# Mutating a minibinder against a DUF2399 domain-containing protein

The target is a DUF2399 domain-containing protein from Micromonospora sp. KC723.

Target sequence: MKHALTLREIRRLAPLRLAPQTVHVCENPRVLEAAADVGAAAAIVCTMGNPTTVTLALLDAVMESPDVRLLYHGDFDWPGIAIADRIMRRYHAQPWQFMAADYRWAVAQATERGTPQQPLTGRASETPWDPALSSAMAETATAIHEEAVIGRLLDDLRRRR

Starting binder sequence: MDDDAEKVLVQLLNPNGDPVRVEFTLDPDGTLTVRAFDPDADEDDPAFRALRAALERVARRRR

Predicted complex (target, then binder):
């Protein structure tokens, strides 16, 4: 059942203070589902595609806590790069397995496994957090979506608290 | 008929370090709601209530 707080209730609550934690921001809800399936306790926010008003409101509230850090992973395609740039600039988030080396690893895995390549299309965007990433993506011209690397993300989430 | 509500799914750590899974929904009229996602979740947990209130405060500022 959905419940909304009244103005009176909001005025009586103290400001939010989250415990110290690293919040992992990702795009595909399958990442959160996989973490839940294996009981990983890491903090995760799934944007479910392009961040909506509710996603940004949530992250704004989370970042009111001074001891919270954000890490971001998204799709290796040009729309995903643009979203990542926006999130990192808004919140000073750091890349989470979202560097050129991570992209090259994912492409090598897809090749090794014989997974059909997904063509990279659309207008290239810069990757200020790692200029080599944009170059690697443009040269290889293969899109890598989050579901292709869920296992690697999950391994990391199982180690973090 | 109208599926324009925005949703986000999260897992966050409460003060005890335990994961709490929640769904946030923002309706087109600007109403923000927060629901526990686990059947065993305690919606009266102070950390959950504080998070919900902070998000309602932020959502109201954006209207």
């Amino acid at each position: 059942m959905k419940h909304a707080l009244t103005l009176r209730e909001i005025r009586r609550l103290a400001p939010l203070r989250l415990a110290p934690q690293t919040v992992h921001v990702c795009e595909n809800p399958r990442v959160l589902e996989a973490a839940a399936d294996v009981g990983a306790a890491a903090a995760i926010v799934c944007t479910m595609g392009n961040p909506t008003t509710v996603t940004l409101a949530l992250l704004d509230a989370v970042m009111e806590s001074p001891d919270v850090r954000l890490l971001y992973h998204g799709d290796f395609d040009w729309p995903g790069i643009a979203i990542a740039d926006r999130i990192m600039r808004r919140y000073h988030a750091q890349p989470w397995q979202f560097m050129a080396a991570d992209y090259r690893w994912a492409v090598a895995q897809a090749t090794e496994r014989g997974t059909p390549q997904q063509p990279l299309t659309g207008r290239a965007s810069e990757t200020p957090w790692d200029p080599a990433l944009s170059s690697a993506m443009a040269e290889t011209a293969t899109a890598i979506h989050e579901e292709a690397v869920i296992g690697r993300l999950l391994d990391d989430l199982r180690r973090r608290r | 008929m109208d599926d324009d509500a925005e949703k986000v799914l999260v897992q966050l750590l409460n003060p005890n370090g335990d994961p709490v899974r929640v769904e946030f929904t923002l309706d087109p009229d600007g109403t923000l709601t927060v629901r526990a996602f686990d059947p065993d979740a305690d919606e009266d947990d102070p950390a959950f209530r504080a998070l919900r209130a902070a998000l309602e405060r932020v959502a109201r500022r954006r209207r």

All structures and binding effects described here are inferred by computation, and none has been measured.

## F24→W

The binder mutation F24→W, in the second strand, leaves predicted affinity about the same. The starting design cannot be placed reliably on the target, so F24 has no contacts to compare. The larger W24 only grazes target V54 and L58, which suggests that its extra surface finds little to bury. The starting design remains the running best.

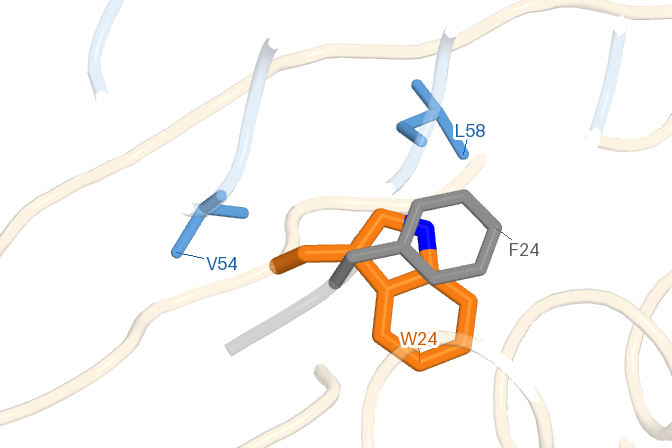
Binder F24→W is shown with the old side chain in gray, the new one in orange, and target V54 and L58 in blue. Dashes in these pictures mark polar contacts in a single prediction; the description keeps to bonds found in a majority of the models.

## R60→G

R60→G, near the end of the binder's helix, is computed to be neutral. The arginine had no dependable placement, and the glycine makes no lasting contact with the target. Removing this long, charged side chain seems to matter little, and the mutation is not kept.

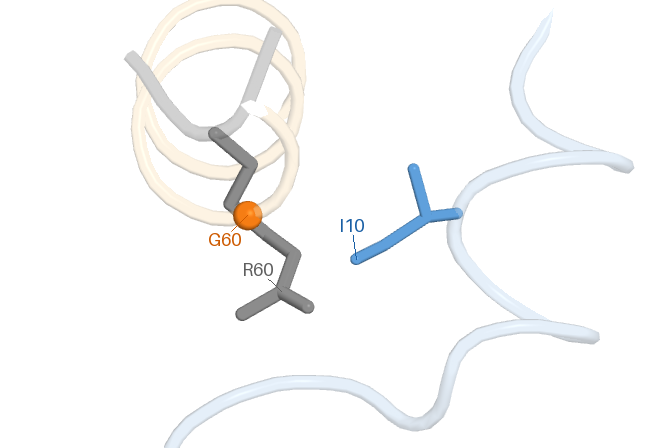
Binder R60→G is shown with target I10, with the old binder laid onto the new pose.

## F24→Y and L32→A

Together, binder F24→Y and L32→A are predicted to be harmless but bring no gain. One adds a hydroxyl to the second strand, and the other trims a hydrophobic side chain on the third. The binder's placement is uncertain both before and after, so contacts offer no explanation. Neither mutation is kept.

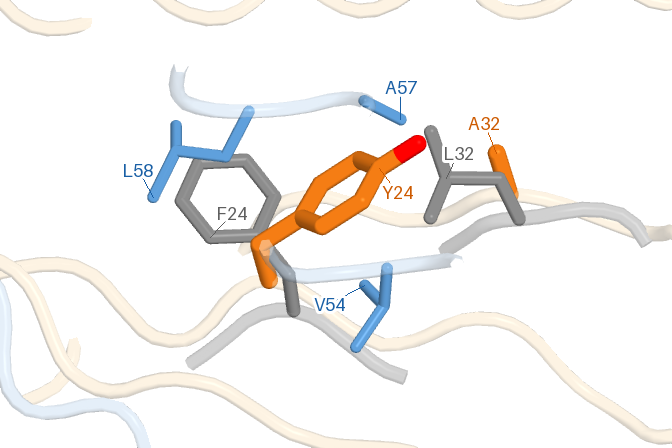
Binder F24→Y and L32→A are shown with target V54, A57 and L58.

## V10→F

With V10→F in the binder's first strand, predicted affinity is higher. Where the valine design had no settled position, F10 rests against target V45 and L58. The larger nonpolar side chain plausibly helps seat the binder by reaching both a strand and a helix of the target. This mutant becomes the running best.

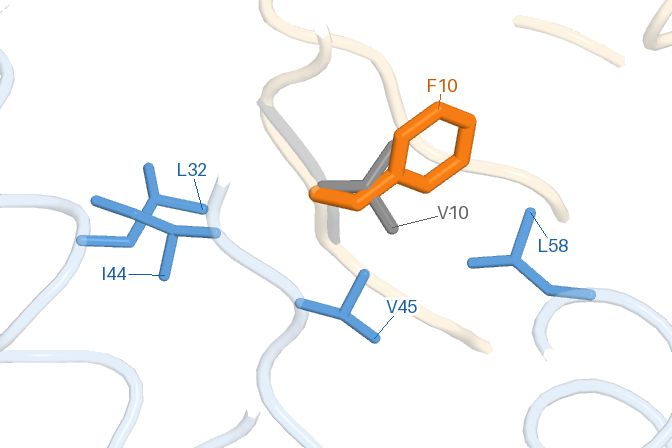
Binder V10→F is shown with target L32, I44, V45 and L58.

## K7→F

K7→F, also in the binder's first strand, is computed to be unfavorable. K7 brushes target M48, T52, V54 and T55, whereas the mutant has no reliable placement. A rigid ring may fit this spot less easily than a flexible lysine, even with hydrophobic neighbors available. K7 stays.

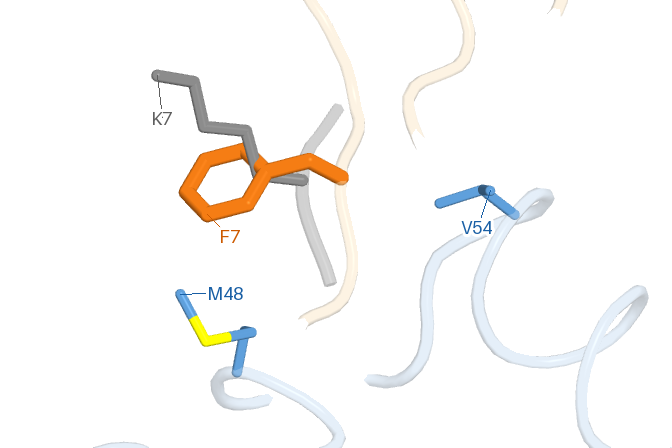
Binder K7→F is shown with target M48 and V54.

## A54→K

Predicted affinity is lower after A54→K in the binder's helix. The alanine makes only glancing contact with target A61, and with lysine the docking becomes uncertain. There may be too little room for a long, charged side chain, though so faint a contact is thin evidence. The alanine is retained.

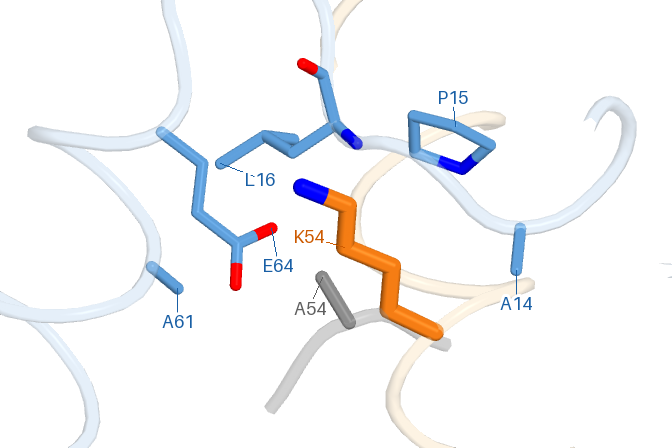
Binder A54→K is shown with target A14, P15, L16, A61 and E64, with the mutant laid onto the earlier design's pose.

## R21→F

R21→F, in the binder's second strand, is predicted to be harmful. R21 lies against target L32, while the mutant no longer docks in a well-defined way. Arginine can meet a hydrophobic residue with its flexible carbon stem and leave its charged tip in water, an arrangement phenylalanine probably cannot copy. The running best is unchanged.

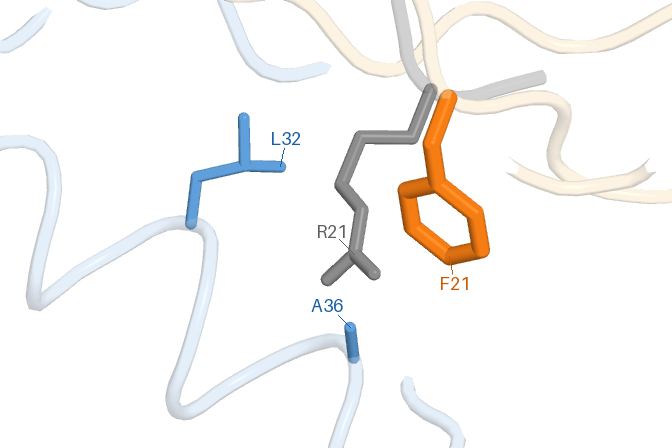
Binder R21→F is shown with target L32 and A36.

## L13→P and E23→Y

Combining L13→P in a binder loop with E23→Y in the second strand gives much lower predicted affinity. Binder L13 touches target Q21 and hydrogen-bonds to it through its own backbone, while binder E23 has no consistent partner. The double mutant cannot be placed reliably. Proline may disturb the loop, but because the mutations arrive together, neither can take the blame alone. The pair is discarded.

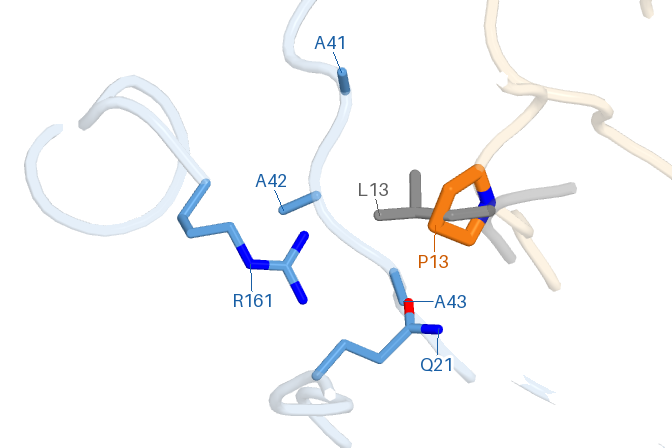
Binder L13→P is shown with target Q21, A41, A42, A43 and R161.

## E6→N

E6→N, in the binder's first strand, is computed to be unfavorable. E6 sits against target T52, T53 and V54 and hydrogen-bonds to the backbone of the latter two. With asparagine, the binder's position is in doubt. Target T53 and V54 begin a helix, where exposed backbone NH groups welcome a negative charge, so a shorter, neutral side chain is probably a poorer cap. E6 is kept.

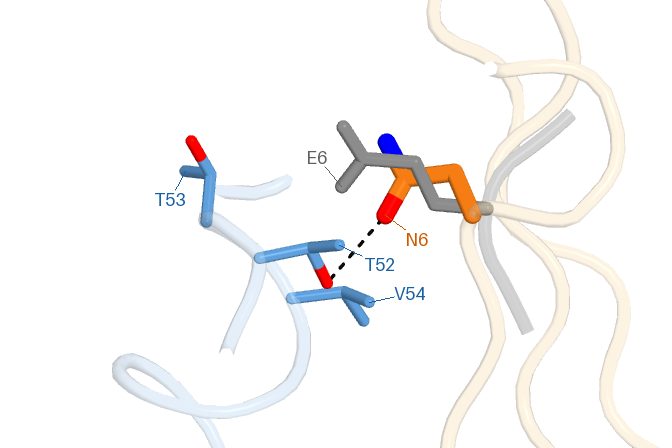
Binder E6→N is shown with target T52, T53 and V54.

## L13→A

The binder loop mutation L13→A is predicted to be very harmful. Leucine supplies both packing and a backbone hydrogen bond to target Q21, and the alanine mutant has no dependable placement. Alanine could in principle make the same backbone bond, so the leucine side chain may be helping to hold the loop in position. The mutation is dropped.

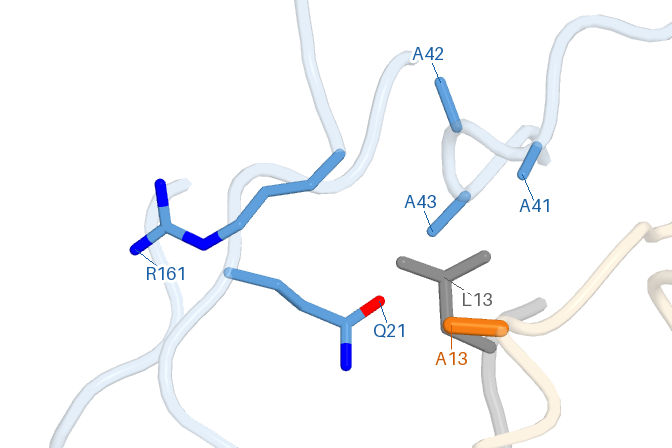
Binder L13→A is shown with target Q21, A41, A42, A43 and R161.

## F10→L and L13→P

Predicted affinity is higher when binder F10→L and L13→P are made together. The binder shifts on the target. L10 keeps the contact with target L58 but gives up V45, and P13 meets target A43 in place of Q21. Nearby, binder L9 gains target C46 and M48, and binder Q11 gains target I44. In exchange, binder L12, L51 and L55 lose target V23, L16 and A57, respectively.

The pair seems to seat the first strand more closely along the target's strand. L13→P also appeared in a strongly unfavorable pair, so its effect may depend on the accompanying mutation, and neither change here has been isolated. Both are carried into the new running best.

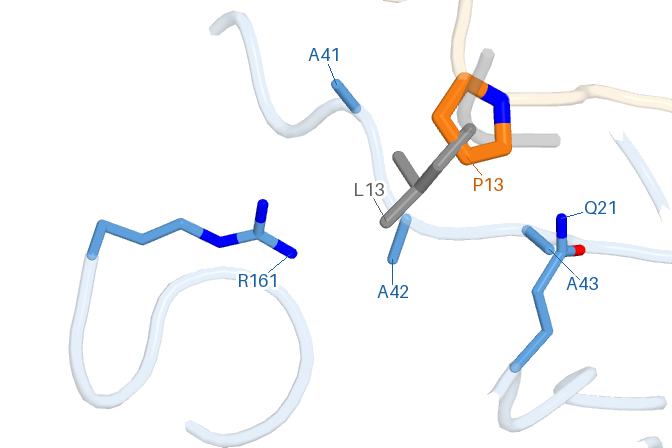
Binder L13→P is shown with target Q21, A41, A42, A43 and R161.

## L9→A

L9→A, in the binder's first strand, is predicted to be harmless, with no clear benefit. Alanine loses the leucine's packing against target P29, C46 and M48 but preserves the hydrogen bond between its backbone and that of target C46. Binder P13 also picks up target A42. Strand pairing may therefore matter more here than side-chain size. The running best keeps L9.

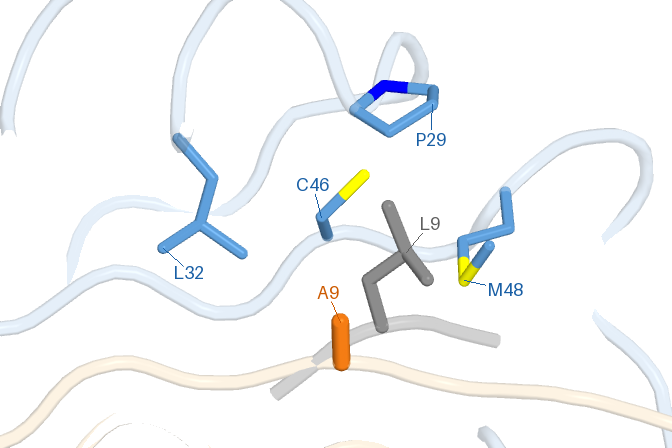
Binder L9→A is shown with target P29, L32, C46 and M48.

## E6→P

With binder E6→P, predicted affinity is lower. Proline still touches target T52 but loses the glutamate's packing and hydrogen bonds at target T53 and V54. A new contact between binder V58 and target L13 does not make up the difference. Like the asparagine mutant, this suggests that the start of the target helix prefers a carboxylate, and E6 stays.

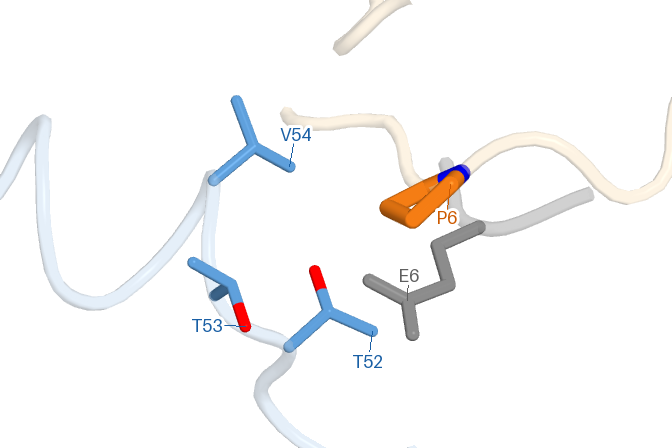
Binder E6→P is shown with target T52, T53 and V54.

## P13→M

P13→M, in the binder loop, is computed to be strongly unfavorable. Proline nestles against target A43, whereas the methionine mutant finds no reliable position. Proline's rigidity may suit the current arrangement. Leucine served here in an earlier design and alanine did not, so neither size nor rigidity alone explains this position. P13 is retained.

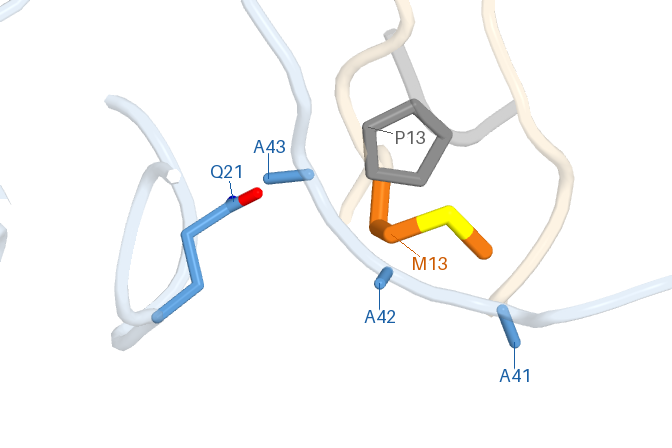
Binder P13→M is shown with target Q21, A41, A42 and A43.

## R21→Y

Predicted affinity is much lower with binder R21→Y. In the running best, R21 leans on target A36, which tyrosine only skims. The binder moves, its L9 loses packing against target C46, and its R35 comes up against target K2, bringing like charges together. That rearrangement may account for the penalty. As with phenylalanine, an aromatic ring appears to be a poor substitute for this arginine, which stays.

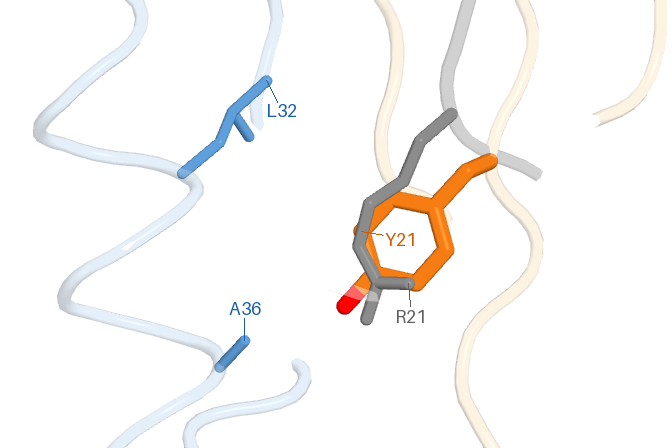
Binder R21→Y is shown with target L32 and A36.

## A47→L

A47→L, early in the binder's helix, is predicted to be helpful. Alanine has no persistent contact, while leucine just reaches target L16 and L18. The binder also shifts, so that its P13 meets target A42, its A53 meets target L13, and its R57 forms a salt bridge with target E64. Since the leucine's own contacts are light, some of the gain may come from this repositioning. The mutant becomes the running best.

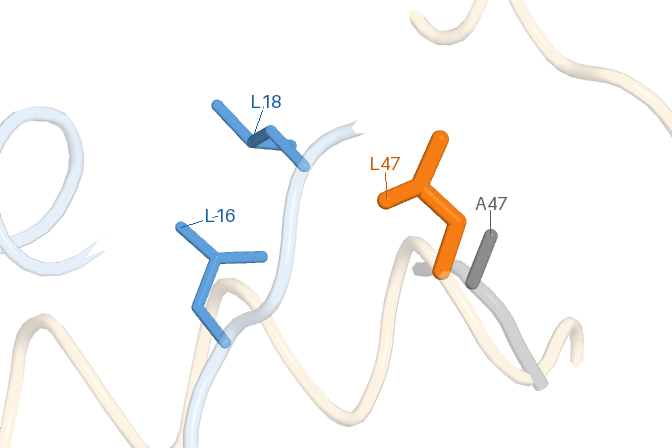
Binder A47→L is shown with target L16 and L18, with the old binder laid onto the new pose.

## A50→R

A50→R, a turn further along the binder's helix, is computed to be strongly favorable. Alanine only grazes target L16. Arginine forms a salt bridge with target E64 and hydrogen-bonds to target S65 and the backbone of target A61. These residues lie around the end of a helix, where an acidic side chain and available backbone oxygens should suit a long, positively charged donor.

The binder shifts again. Its K7, L47 and L51 gain packing against target M48, P20 and L58, respectively, while its L12, P13 and F24 lose target L18, A42 and L58. This mutant becomes the running best.

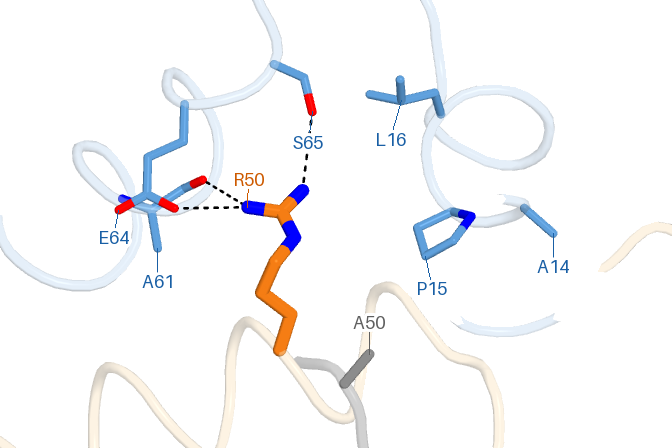
Binder A50→R is shown with target A14, P15, L16, A61, E64 and S65.

## The overall best: V10→L, L13→P, A47→L and A50→R

The best design carries these four mutations, with position 10 reached by way of phenylalanine. Its predicted affinity is much higher than that of the starting design, and its interface is modelled with confidence.

Final binder sequence: MDDDAEKVLLQLPNPNGDPVRVEFTLDPDGTLTVRAFDPDADEDDPLFRRLRAALERVARRRR

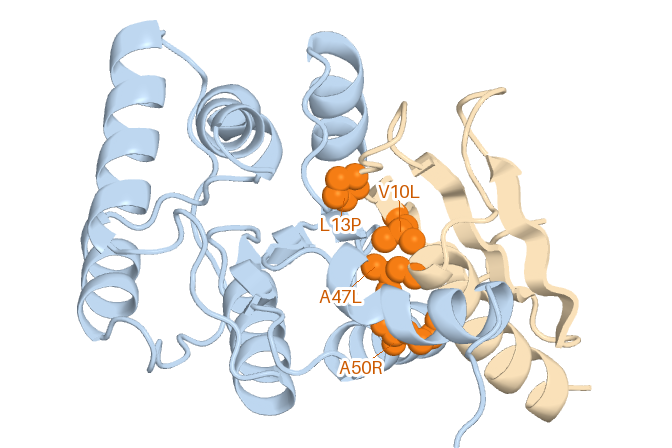
The whole final complex is shown with the target in pale blue, the binder in pale orange, and the side chains that differ from the start as orange spheres.

## What this target wants from a binder

The predictions favor a binder strand that pairs with the target's strand, with backbone hydrogen bonds from binder L9 and Q11 to target C46 and I44. Position 9 tolerates alanine. Alongside this pairing, nonpolar binder residues V8, L10, L26, L51 and L55 cover the target helix around V54 and L58. Leucine at binder position 10 is favored in combination with proline at 13, and leucine at 47 extends the contact to target A19 and P20.

The predictions also favor a complementary charge at each end of that target helix. Glutamate at binder position 6 caps the backbone of target T53 and V54, and arginine at position 50 engages target A61, E64 and S65.

The binder changes predicted to be best avoided are asparagine or proline at 6, phenylalanine at 7, alanine or methionine at 13, phenylalanine or tyrosine at 21, and lysine at 54. Because several mutations move the whole binder, each preference is most dependable in the sequence where it was tried.